Designing an antibody Fv against a cyanobacterial hydrolase-like protein

An arginine on a loop, just ahead of a short, acidic helix, marks this site on the KANL3/Tex30 alpha/beta hydrolase-like domain-containing protein from Synechococcales. Every structure and outcome here is a model's prediction, untested by experiment.

Target sequence: MGGRIASLLLDELHASTTVAAGVCLGYPFHPLGKPAQLRTHHLIDLSAPCLIFQGERDAMGRQDEVEVYSMSSAVTLQWIPDGDHSFSPRKRSGRTEEQNLCLAVQHVHSFLDSVCC

Starting Fv: VH: DVQLQESGPSLVKPSQTLSLTCSVTGDSISNKIHSWIRKFPGNRLEYMGYVSSTGYTVYNPSLKSRISITRDTSKNQYYLDLNSVTTEDTATYYCANPAGIYWGQGTLVTVSA VL: DIVLTQSPATLSVTPGNSVSLSCRASQSVSYYLHWYQQKSHESPRLLIKYIDELLSGIPSRFSGSGSGTDFTLSINSVETEDFGMYFCQQSDDGTRTFGGGTKLEIK

Co-folded model of the target and the binder:
């Protein structure tokens, strides 16, 4: 929920020149168990840069679901390897949650540098 | 429009490596998932595996020691390598996106001495 | 790995009659169960995703139902263009698998 609300506010704030970009940690593309009820309307025409980190196995928007959605070119998706909604990977992936969170933090820094100053 | 097209040899000898290419037009393969599926004589489908946008692969366990799925984003292509083939690998091979929306036309590969 | 068992293997039907095709999973696949049609010399075509979501352009005579491990594809009033192979496919956690298929043929 927080990720969707942050992205909805981003275009209003970007247009006022007070916010340059937004970052979402896990966007709820649809409710659990309701993959047809998309929450992507405002992402189609978003003009402000928006970085979404999404777990590949996030039940509210798995990578294979999201790859066919229509979204603005201002939206950048960064997939978290084998991550669920909390970015937690399965043991068999060979990754840890800490590795996944560190990956996200590194990309946030790079993204903010590219759009802000 | 997104289009996928398989290419490669139609005849491969037993024990050799089967190598196929999927060429994608109409969209970039960067940040996308790529999969291979095959149909045997007798109309059985087998999901062979996929590669995620981060390079993580998931293979059918029956193929895991023989299969490799890779990609080259600069050529907008992804690839299937299947080692040590036998006549049981004779099939029509498809590239597809894992959502099942975009499919290549399929390419028949015969494994025969 | 999750095994999908489709029954019957072959279903003969007169056009205009209705049919149901069964898919049973070896363990729960949640809602990650999809249905494909494949006609001779064509690529597979996705009909239904997530148990019951009909894709755009698919006739409303097709429907899906089920939950957990038992799933059904129904075709009301079969038309001549409906003959061919039907596959269920699961996309739950781990590897993805197809069922063995049901051949729908004219009686």
């Amino acid at each position: 929920m927080g990720g969707r609300i942050a992205s909805l506010l981003l275009d209003e704030l970007h247009a006022s020149t007070t916010v340059a970009a937004g970052v979402c940690l896990g966007y709820p593309f649809h409710p659990l168990g309701k993959p047809a009820q998309l929450r992507t309307h405002h992402l189609i025409d978003l003009s402000a840069p928006c970085l979404i980190f999404q777990g590949e196995r996030d039940a509210m928007g798995r990578q294979d679901e999201v790859e066919v959605y229509s979204m603005s070119s201002a939206v950048t998706l960064q997939w978290i390897p084998d991550g669920d909604h909390s970015f937690s990977p399965r043991k068999r992936s060979g990754r840890t949650e800490e590795q996944n969170l560190c990956l996200a933090v590194q990309h946030v820094h790079s993204f903010l540098d590219s759009v802000c100053c | 429009d997104v289009q996928l097209q398989e290419s490669g040899p139609s005849l491969v000898k037993p024990s050799q490596t089967l190598s196929l290419t999927c060429s994608v037009t109409g969209d970039s393969i960067s940040n996308k998932i790529h999969s291979w599926i095959r149909k045997f004589p007798g109309n059985r489908l087998e999901y062979m595996g996929y590669v995620s946008s981060t390079g993580y692969t998931v293979y059918n366990p029956s193929l895991k020691s023989r299969i490799s799925i890779t990609r080259d984003t600069s050529k907008n292509q992804y690839y299937l390598d299947l080692n040590s083939v036998t006549t049981e690998d004779t099939a029509t091979y498809y590239c597809a996106n894992p959502a099942g929306i975009y499919w290549g036309q399929g390419t028949l590969v015969t494994v025969s001495a | 790995d999750i095994v999908l068992t489709q029954s019957p293997a072959t279903l003969s039907v007169t056009p205009g009659n209705s049919v149901s095709l069964s898919c049973r999973a070896s363990q729960s696949v949640s809602y990650y169960l999809h249905w494909y049609q494949q006609k001779s010399h064509e690529s597979p075509r996705l009909l239904i995703k997530y148990i019951d979501e009909l894709l755009s352009g698919i006739p409303s005579r097709f429907s899906g139902s089920g939950s957990g491990t038992d799933f059904t594809l129904s075709i009301n009033s079969v038309e001549t263009e409906d003959f061919g192979m039907y596959f269920c496919q699961q996309s739950d956690d781990g590897t993805r698998t197809f069922g063995g298929g049901t051949k729908l043929e004219i009686k």

Residues are numbered sequentially along each chain, not by an antibody scheme. Each mutant is made from, and compared with, the best design so far, called the working design.

1. Q: What do heavy-chain Lys32Tyr, light-chain Tyr50Lys and light-chain Asp93Gly do together? A: They are predicted to be severely damaging and are dropped. Originally, Lys32 hydrogen-bonds to the backbone of target Glu67, Tyr50 meets target Pro35 and Glu65, and Asp93 forms salt bridges with target Arg90 and Arg92. The mutant cannot be placed reliably, and no single mutation can be blamed.

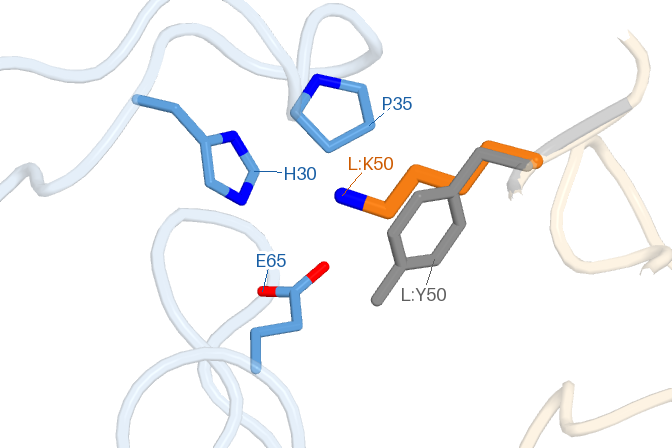
Light-chain Tyr50Lys, overlaid on the earlier pose near target His30, Pro35 and Glu65, with the old side chain gray, the new one orange and target residues blue. Dashes in these pictures mark polar contacts in a single prediction; some don't hold up in repeat predictions, and the text doesn't count them.

2. Q: How do heavy-chain Thr54Ile, light-chain Tyr32Arg and light-chain Tyr50Trp fare? A: The set is computed to be highly unfavorable and is discarded, with no dependable pose. Thr54 hydrogen-bonds to target Glu56 while resting against target Trp79 and Pro81. Isoleucine lacks the necessary hydroxyl, though replacing either tyrosine could matter as much.

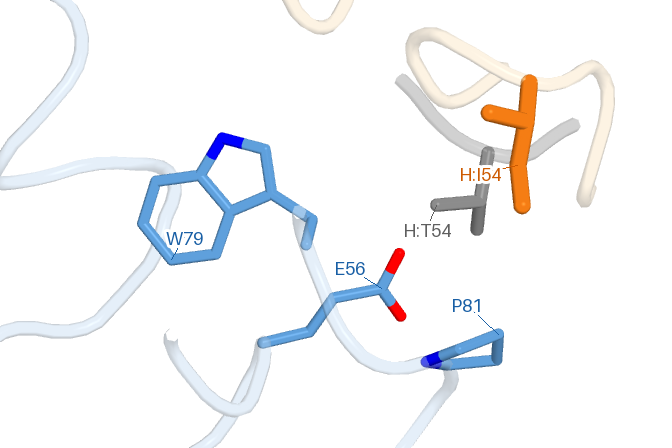
Heavy-chain Thr54Ile, overlaid on the earlier pose near target Glu56, Trp79 and Pro81.

3. Q: And light-chain Tyr32Arg alone? A: It is predicted to be severely damaging and is set aside. The CDR-L1 tyrosine lies against target Arg62, and with arginine there the placement becomes uncertain. Swapping an aromatic neighbor for a like charge may be more than the starting interface can absorb.

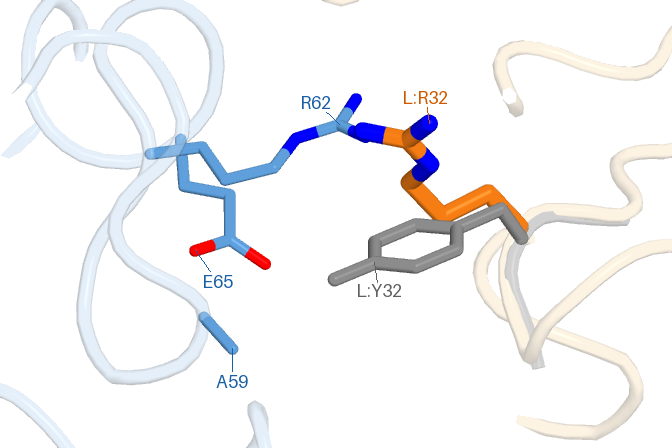
Light-chain Tyr32Arg, overlaid on the earlier pose near target Ala59, Arg62 and Glu65.

4. Q: What follows from light-chain Ser91Trp? A: This mutation is computed to be unfavorable and is not kept. The CDR-L3 serine hydrogen-bonds to target Arg62 through both backbone and side chain, whereas the mutant has no trustworthy pose. Tryptophan may crowd a spot suited to a small polar residue.

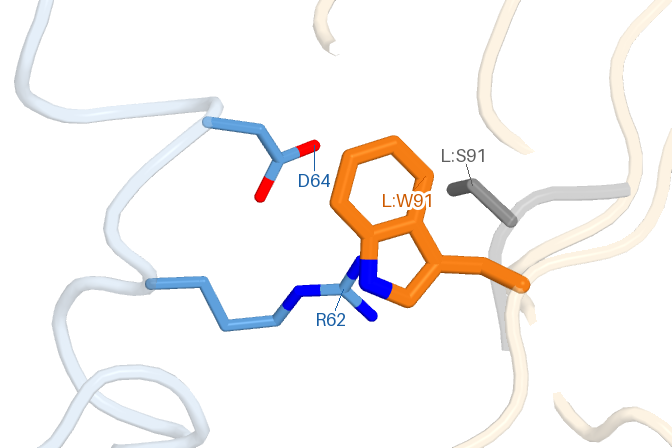
Light-chain Ser91Trp beside target Arg62 and Asp64.

5. Q: What about light-chain Gly94Asp? A: It is predicted to be advantageous and enters the working design. Glycine only grazes target Arg90 and Arg92, while aspartate forms salt bridges with both. Light-chain Asp93 gives up those bridges, and heavy-chain Lys32 loses its bond to target Glu67, so position 94 seems simply the better place for the acid.

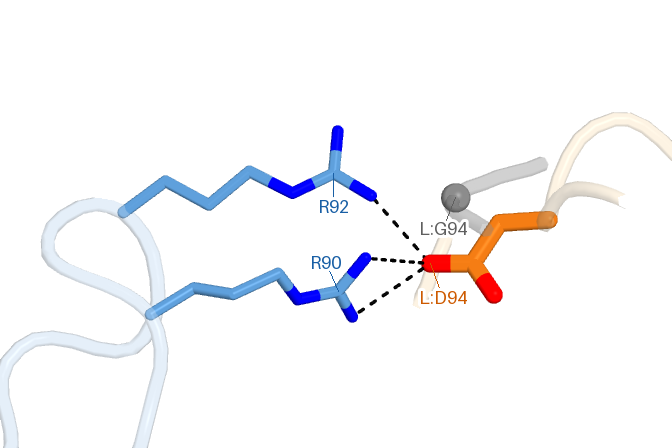
Light-chain Gly94Asp beside target Arg90 and Arg92.

6. Q: How do light-chain Tyr32Asn and Arg96Glu perform? A: The pair is computed to be strongly unfavorable and is rejected, with no credible placement. Tyr32 lies against target Arg62 and now hydrogen-bonds to target Glu65. Arg96 sits close to target Arg62 but pairs with target Asp64, so glutamate might merely trade one repulsion for another.

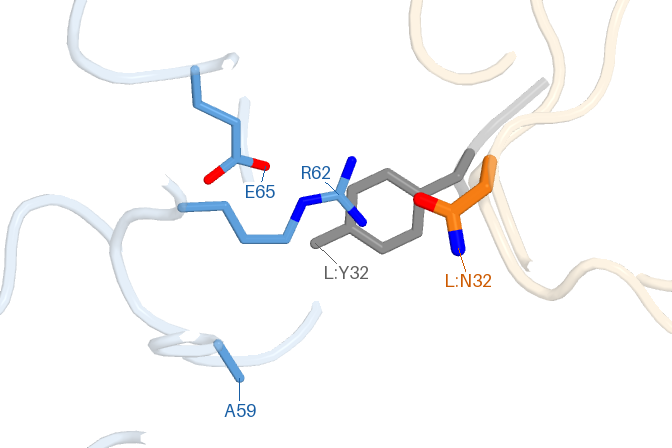
Light-chain Tyr32Asn, overlaid on the earlier pose near target Ala59, Arg62 and Glu65.

7. Q: What happens with heavy-chain Thr54Phe and light-chain Arg96Ile? A: Together they are predicted to be severely damaging, and neither is retained. The pose is unresolved. The new side chains can supply neither threonine's hydrogen bond to target Glu56 nor arginine's salt bridge to target Asp64, and either loss could contribute.

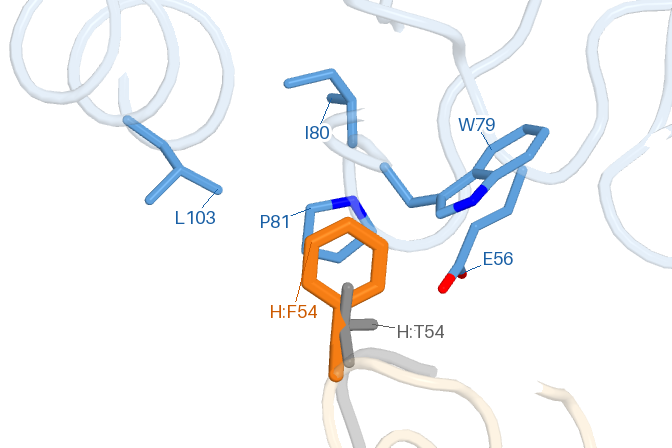
Heavy-chain Thr54Phe, overlaid on the earlier pose near target Glu56, Trp79 and Pro81.

8. Q: What comes of heavy-chain Lys32Arg and Ser52Thr? A: They are predicted to be tolerated, without gain, so the working design stands. Arginine reaches the backbone of target Glu67, a residue that lysine only brushes. Threonine keeps serine's hydrogen bond to target Glu56 and adds contact. Extra contacts evidently need not improve a design.

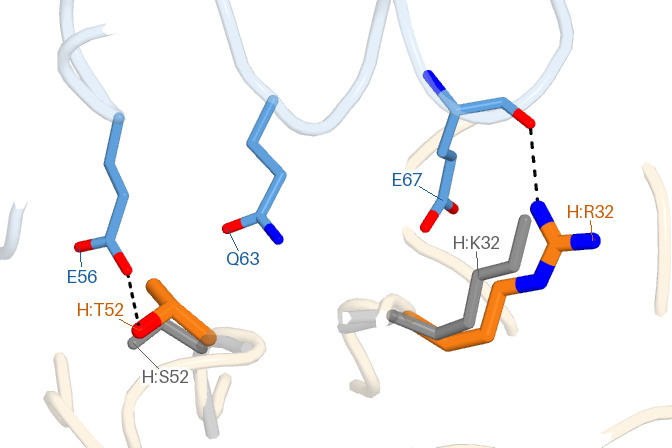
Heavy-chain Ser52Thr and Lys32Arg with target Glu56, Gln63 and Glu67.

9. Q: How about heavy-chain Tyr56Leu, heavy-chain Asn97Gly and light-chain Glu53Gln? A: The combination is computed to be favorable and is carried forward. In CDR-H2, leucine settles against target Pro81 and Asp82, where tyrosine only skims the surface. Gly97 gives up a faint contact with target Glu67 and Val68, and Gln53 stays marginal near target Ala36.

Heavy-chain Ser53 and Thr54 gain backbone hydrogen bonds to target Glu56, although light-chain Tyr50 leaves target Pro35. A better-seated CDR-H2 is a plausible explanation, but the three mutations share the credit.

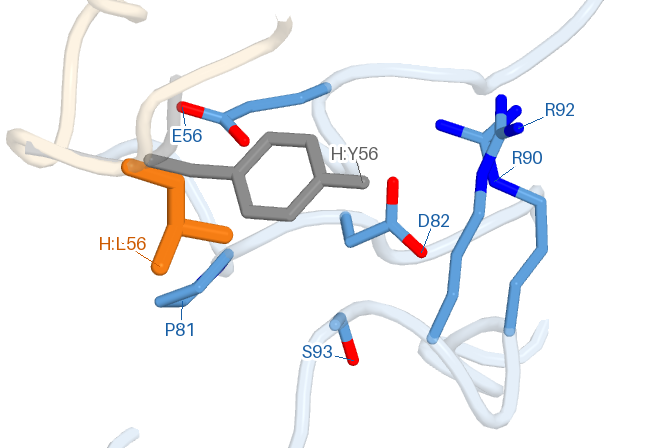
Heavy-chain Tyr56Leu near target Glu56, Pro81 and Asp82.

10. Q: What do heavy-chain Pro98Leu and light-chain Tyr32Arg yield? A: The pair is predicted to be tolerated, bringing no advance, and is not adopted. In CDR-H3, leucine keeps proline's contact with target Glu67, adds a backbone hydrogen bond to it and reaches target Val68. Arg32 lies against target Arg62 despite their like charges. Its earlier penalty therefore seems to depend on the surrounding sequence.

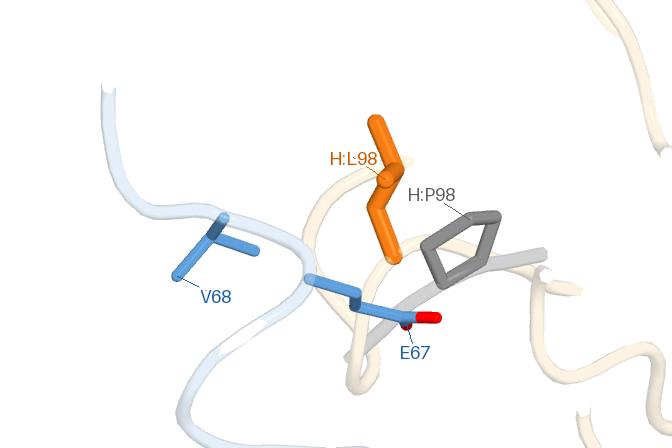
Heavy-chain Pro98Leu beside target Glu67 and Val68.

11. Q: And heavy-chain Val58Phe with light-chain Tyr32Arg? A: This mutant is predicted to be advantageous and becomes the working design. Phenylalanine just reaches target Asp82, Arg90 and Arg92, where valine makes no lasting contact. Arg32 takes the tyrosine's place against target Arg62, and light-chain Tyr31 gains a hydrogen bond to target Glu65. These modest changes do not clearly explain the gain or assign it to either mutation.

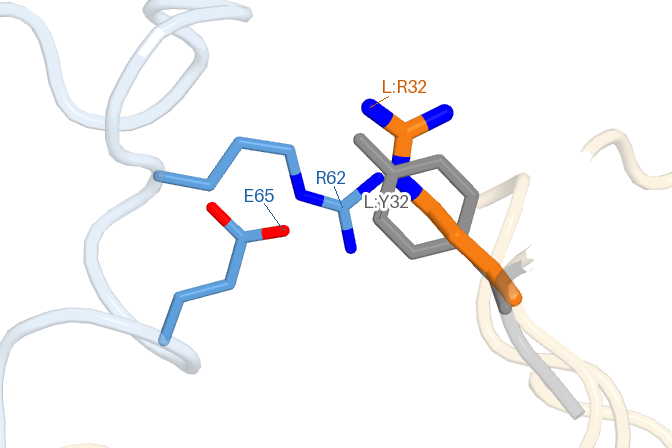
Light-chain Tyr32Arg beside target Arg62 and Glu65.

12. Q: What results from heavy-chain Ser52Thr, light-chain Tyr31Ala and light-chain Tyr50Val? A: They are computed to be unfavorable and are left behind. Thr52 keeps the bond to target Glu56. Ala31 and Val50 still touch target Pro35, but both lose target Glu65, and Ala31 loses target Gly33 too. Since Ser52Thr was tolerated in mutant 8, the missing tyrosines are the likelier cause.

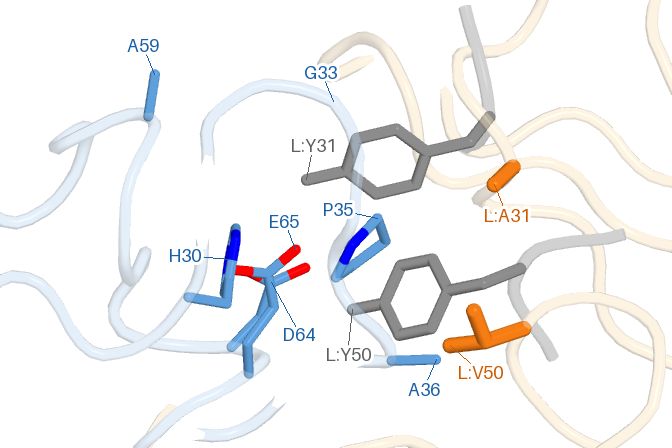
Light-chain Tyr31Ala and Tyr50Val near target Gly33, Pro35, Ala36 and Glu65.

13. Q: What does heavy-chain Ser53Gly do? A: It is predicted to be tolerated, leaving the working design unchanged. Serine's side-chain bonds to target Glu56 and Gln63 disappear, along with its contact with target Trp79. The backbone bond to target Gln63 survives and heavy-chain Asn31 adds another, which may compensate.

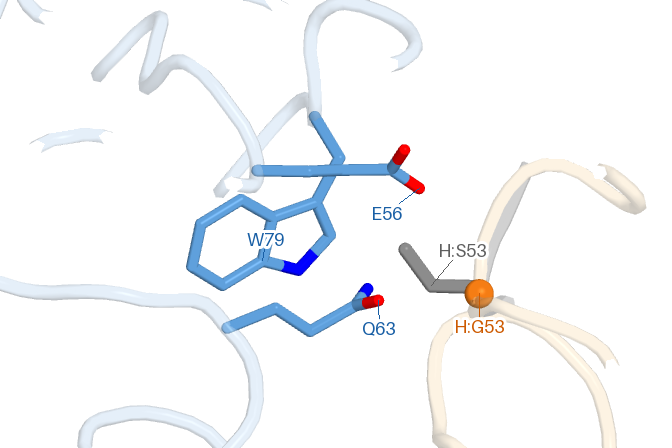
Heavy-chain Ser53Gly with target Glu56, Gln63 and Trp79.

14. Q: How does heavy-chain Pro98Leu fare alone? A: It is computed to be neutral, so proline stays. Both residues rest against target Glu67. Light-chain Arg96 regains a salt bridge with target Asp64, to no apparent benefit.

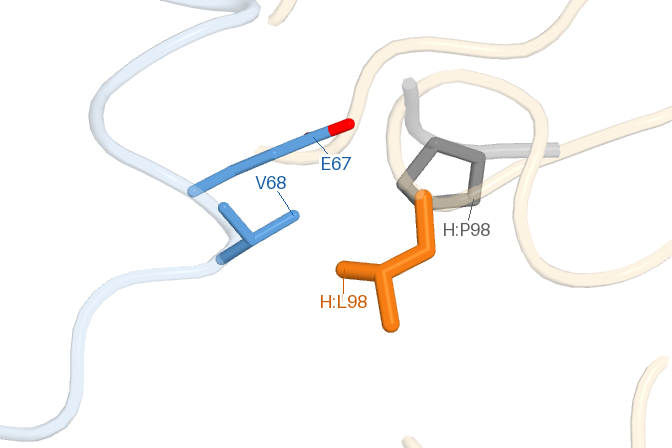
Heavy-chain Pro98Leu near target Glu67 and Val68.

15. Q: What about heavy-chain Ile33Leu with light-chain Tyr50Lys? A: The pair is predicted to be damaging and is dropped. In CDR-H1, leucine keeps isoleucine's contact with target Gln63 and its backbone bond to target Glu67, but loses target Asp64. Lys50 still meets target Pro35 and Glu65, adding a salt bridge to the latter. Side-chain shape may count for more here than an exposed charge pair.

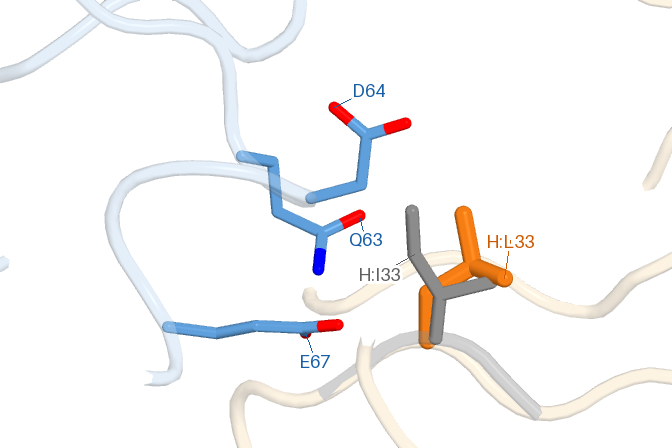
Heavy-chain Ile33Leu with target Gln63, Asp64 and Glu67.

16. Q: What is the effect of heavy-chain Leu56Thr? A: It is computed to be unfavorable, so leucine remains. Threonine only brushes target Glu56 and Pro81, in place of leucine's close fit against target Pro81 and Asp82. Heavy-chain Thr54 also loses its backbone bond to target Glu56, suggesting that leucine helps seat the loop.

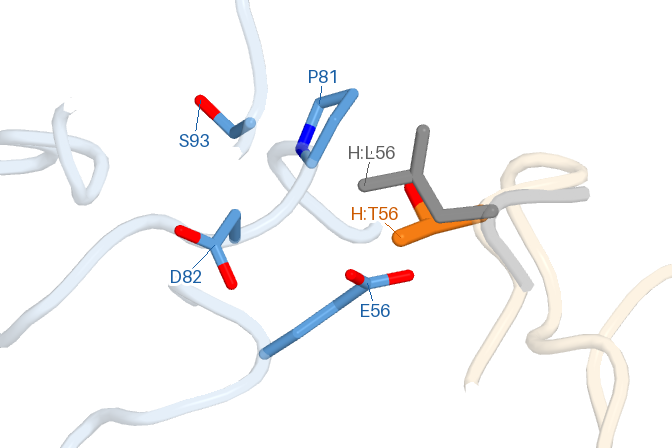
Heavy-chain Leu56Thr near target Glu56, Pro81 and Asp82.

17. Q: And heavy-chain Pro98Phe? A: It is predicted to be tolerated, with no gain, and is not taken up. The ring only skims target Glu67 and Val68, and heavy-chain Lys32 loses its contact with target Glu67. With proline, leucine and phenylalanine performing alike, this position appears permissive.

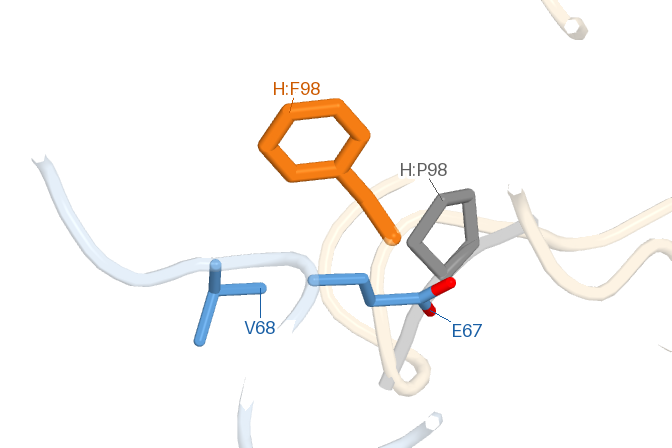
Heavy-chain Pro98Phe beside target Glu67 and Val68.

The best design overall is mutant 11, carrying heavy-chain Tyr56Leu, Val58Phe and Asn97Gly and light-chain Tyr32Arg, Glu53Gln and Gly94Asp. It is predicted to be far better than the start, with moderate confidence in its interface.

Final Fv: VH: DVQLQESGPSLVKPSQTLSLTCSVTGDSISNKIHSWIRKFPGNRLEYMGYVSSTGLTFYNPSLKSRISITRDTSKNQYYLDLNSVTTEDTATYYCAGPAGIYWGQGTLVTVSA VL: DIVLTQSPATLSVTPGNSVSLSCRASQSVSYRLHWYQQKSHESPRLLIKYIDQLLSGIPSRFSGSGSGTDFTLSINSVETEDFGMYFCQQSDDDTRTFGGGTKLEIK

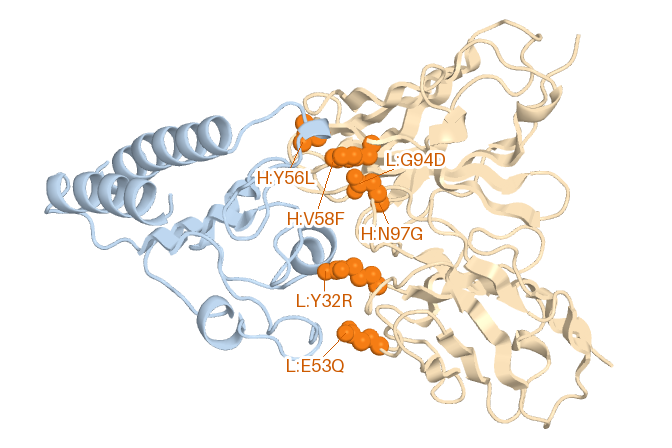
The final complex, with the target pale blue, the binder pale orange and side chains that differ from the start as orange spheres.

What does this target want? On the heavy chain, the predictions favor small hydroxyl side chains at positions 52 and 54 facing target Glu56, and leucine at 56 against target Pro81 and Asp82. They also favor retaining Ile33 along the helix bearing target Gln63, Asp64 and Glu67. Heavy-chain positions 53 and 98 allow some freedom.

On the light chain, they favor aspartate at 94 for target Arg90 and Arg92, a small polar residue at 91 for target Arg62, and tyrosines at 31 and 50 over target Pro35 and Glu65. Arginine at 32 is acceptable only in some backgrounds.

The predictions argue against tryptophan at light-chain 91 and threonine at heavy-chain 56. Less certainly, because these were changed only in combinations, they discourage hydrophobic replacements for heavy-chain Thr54 and the removal of light-chain Tyr50 or Arg96.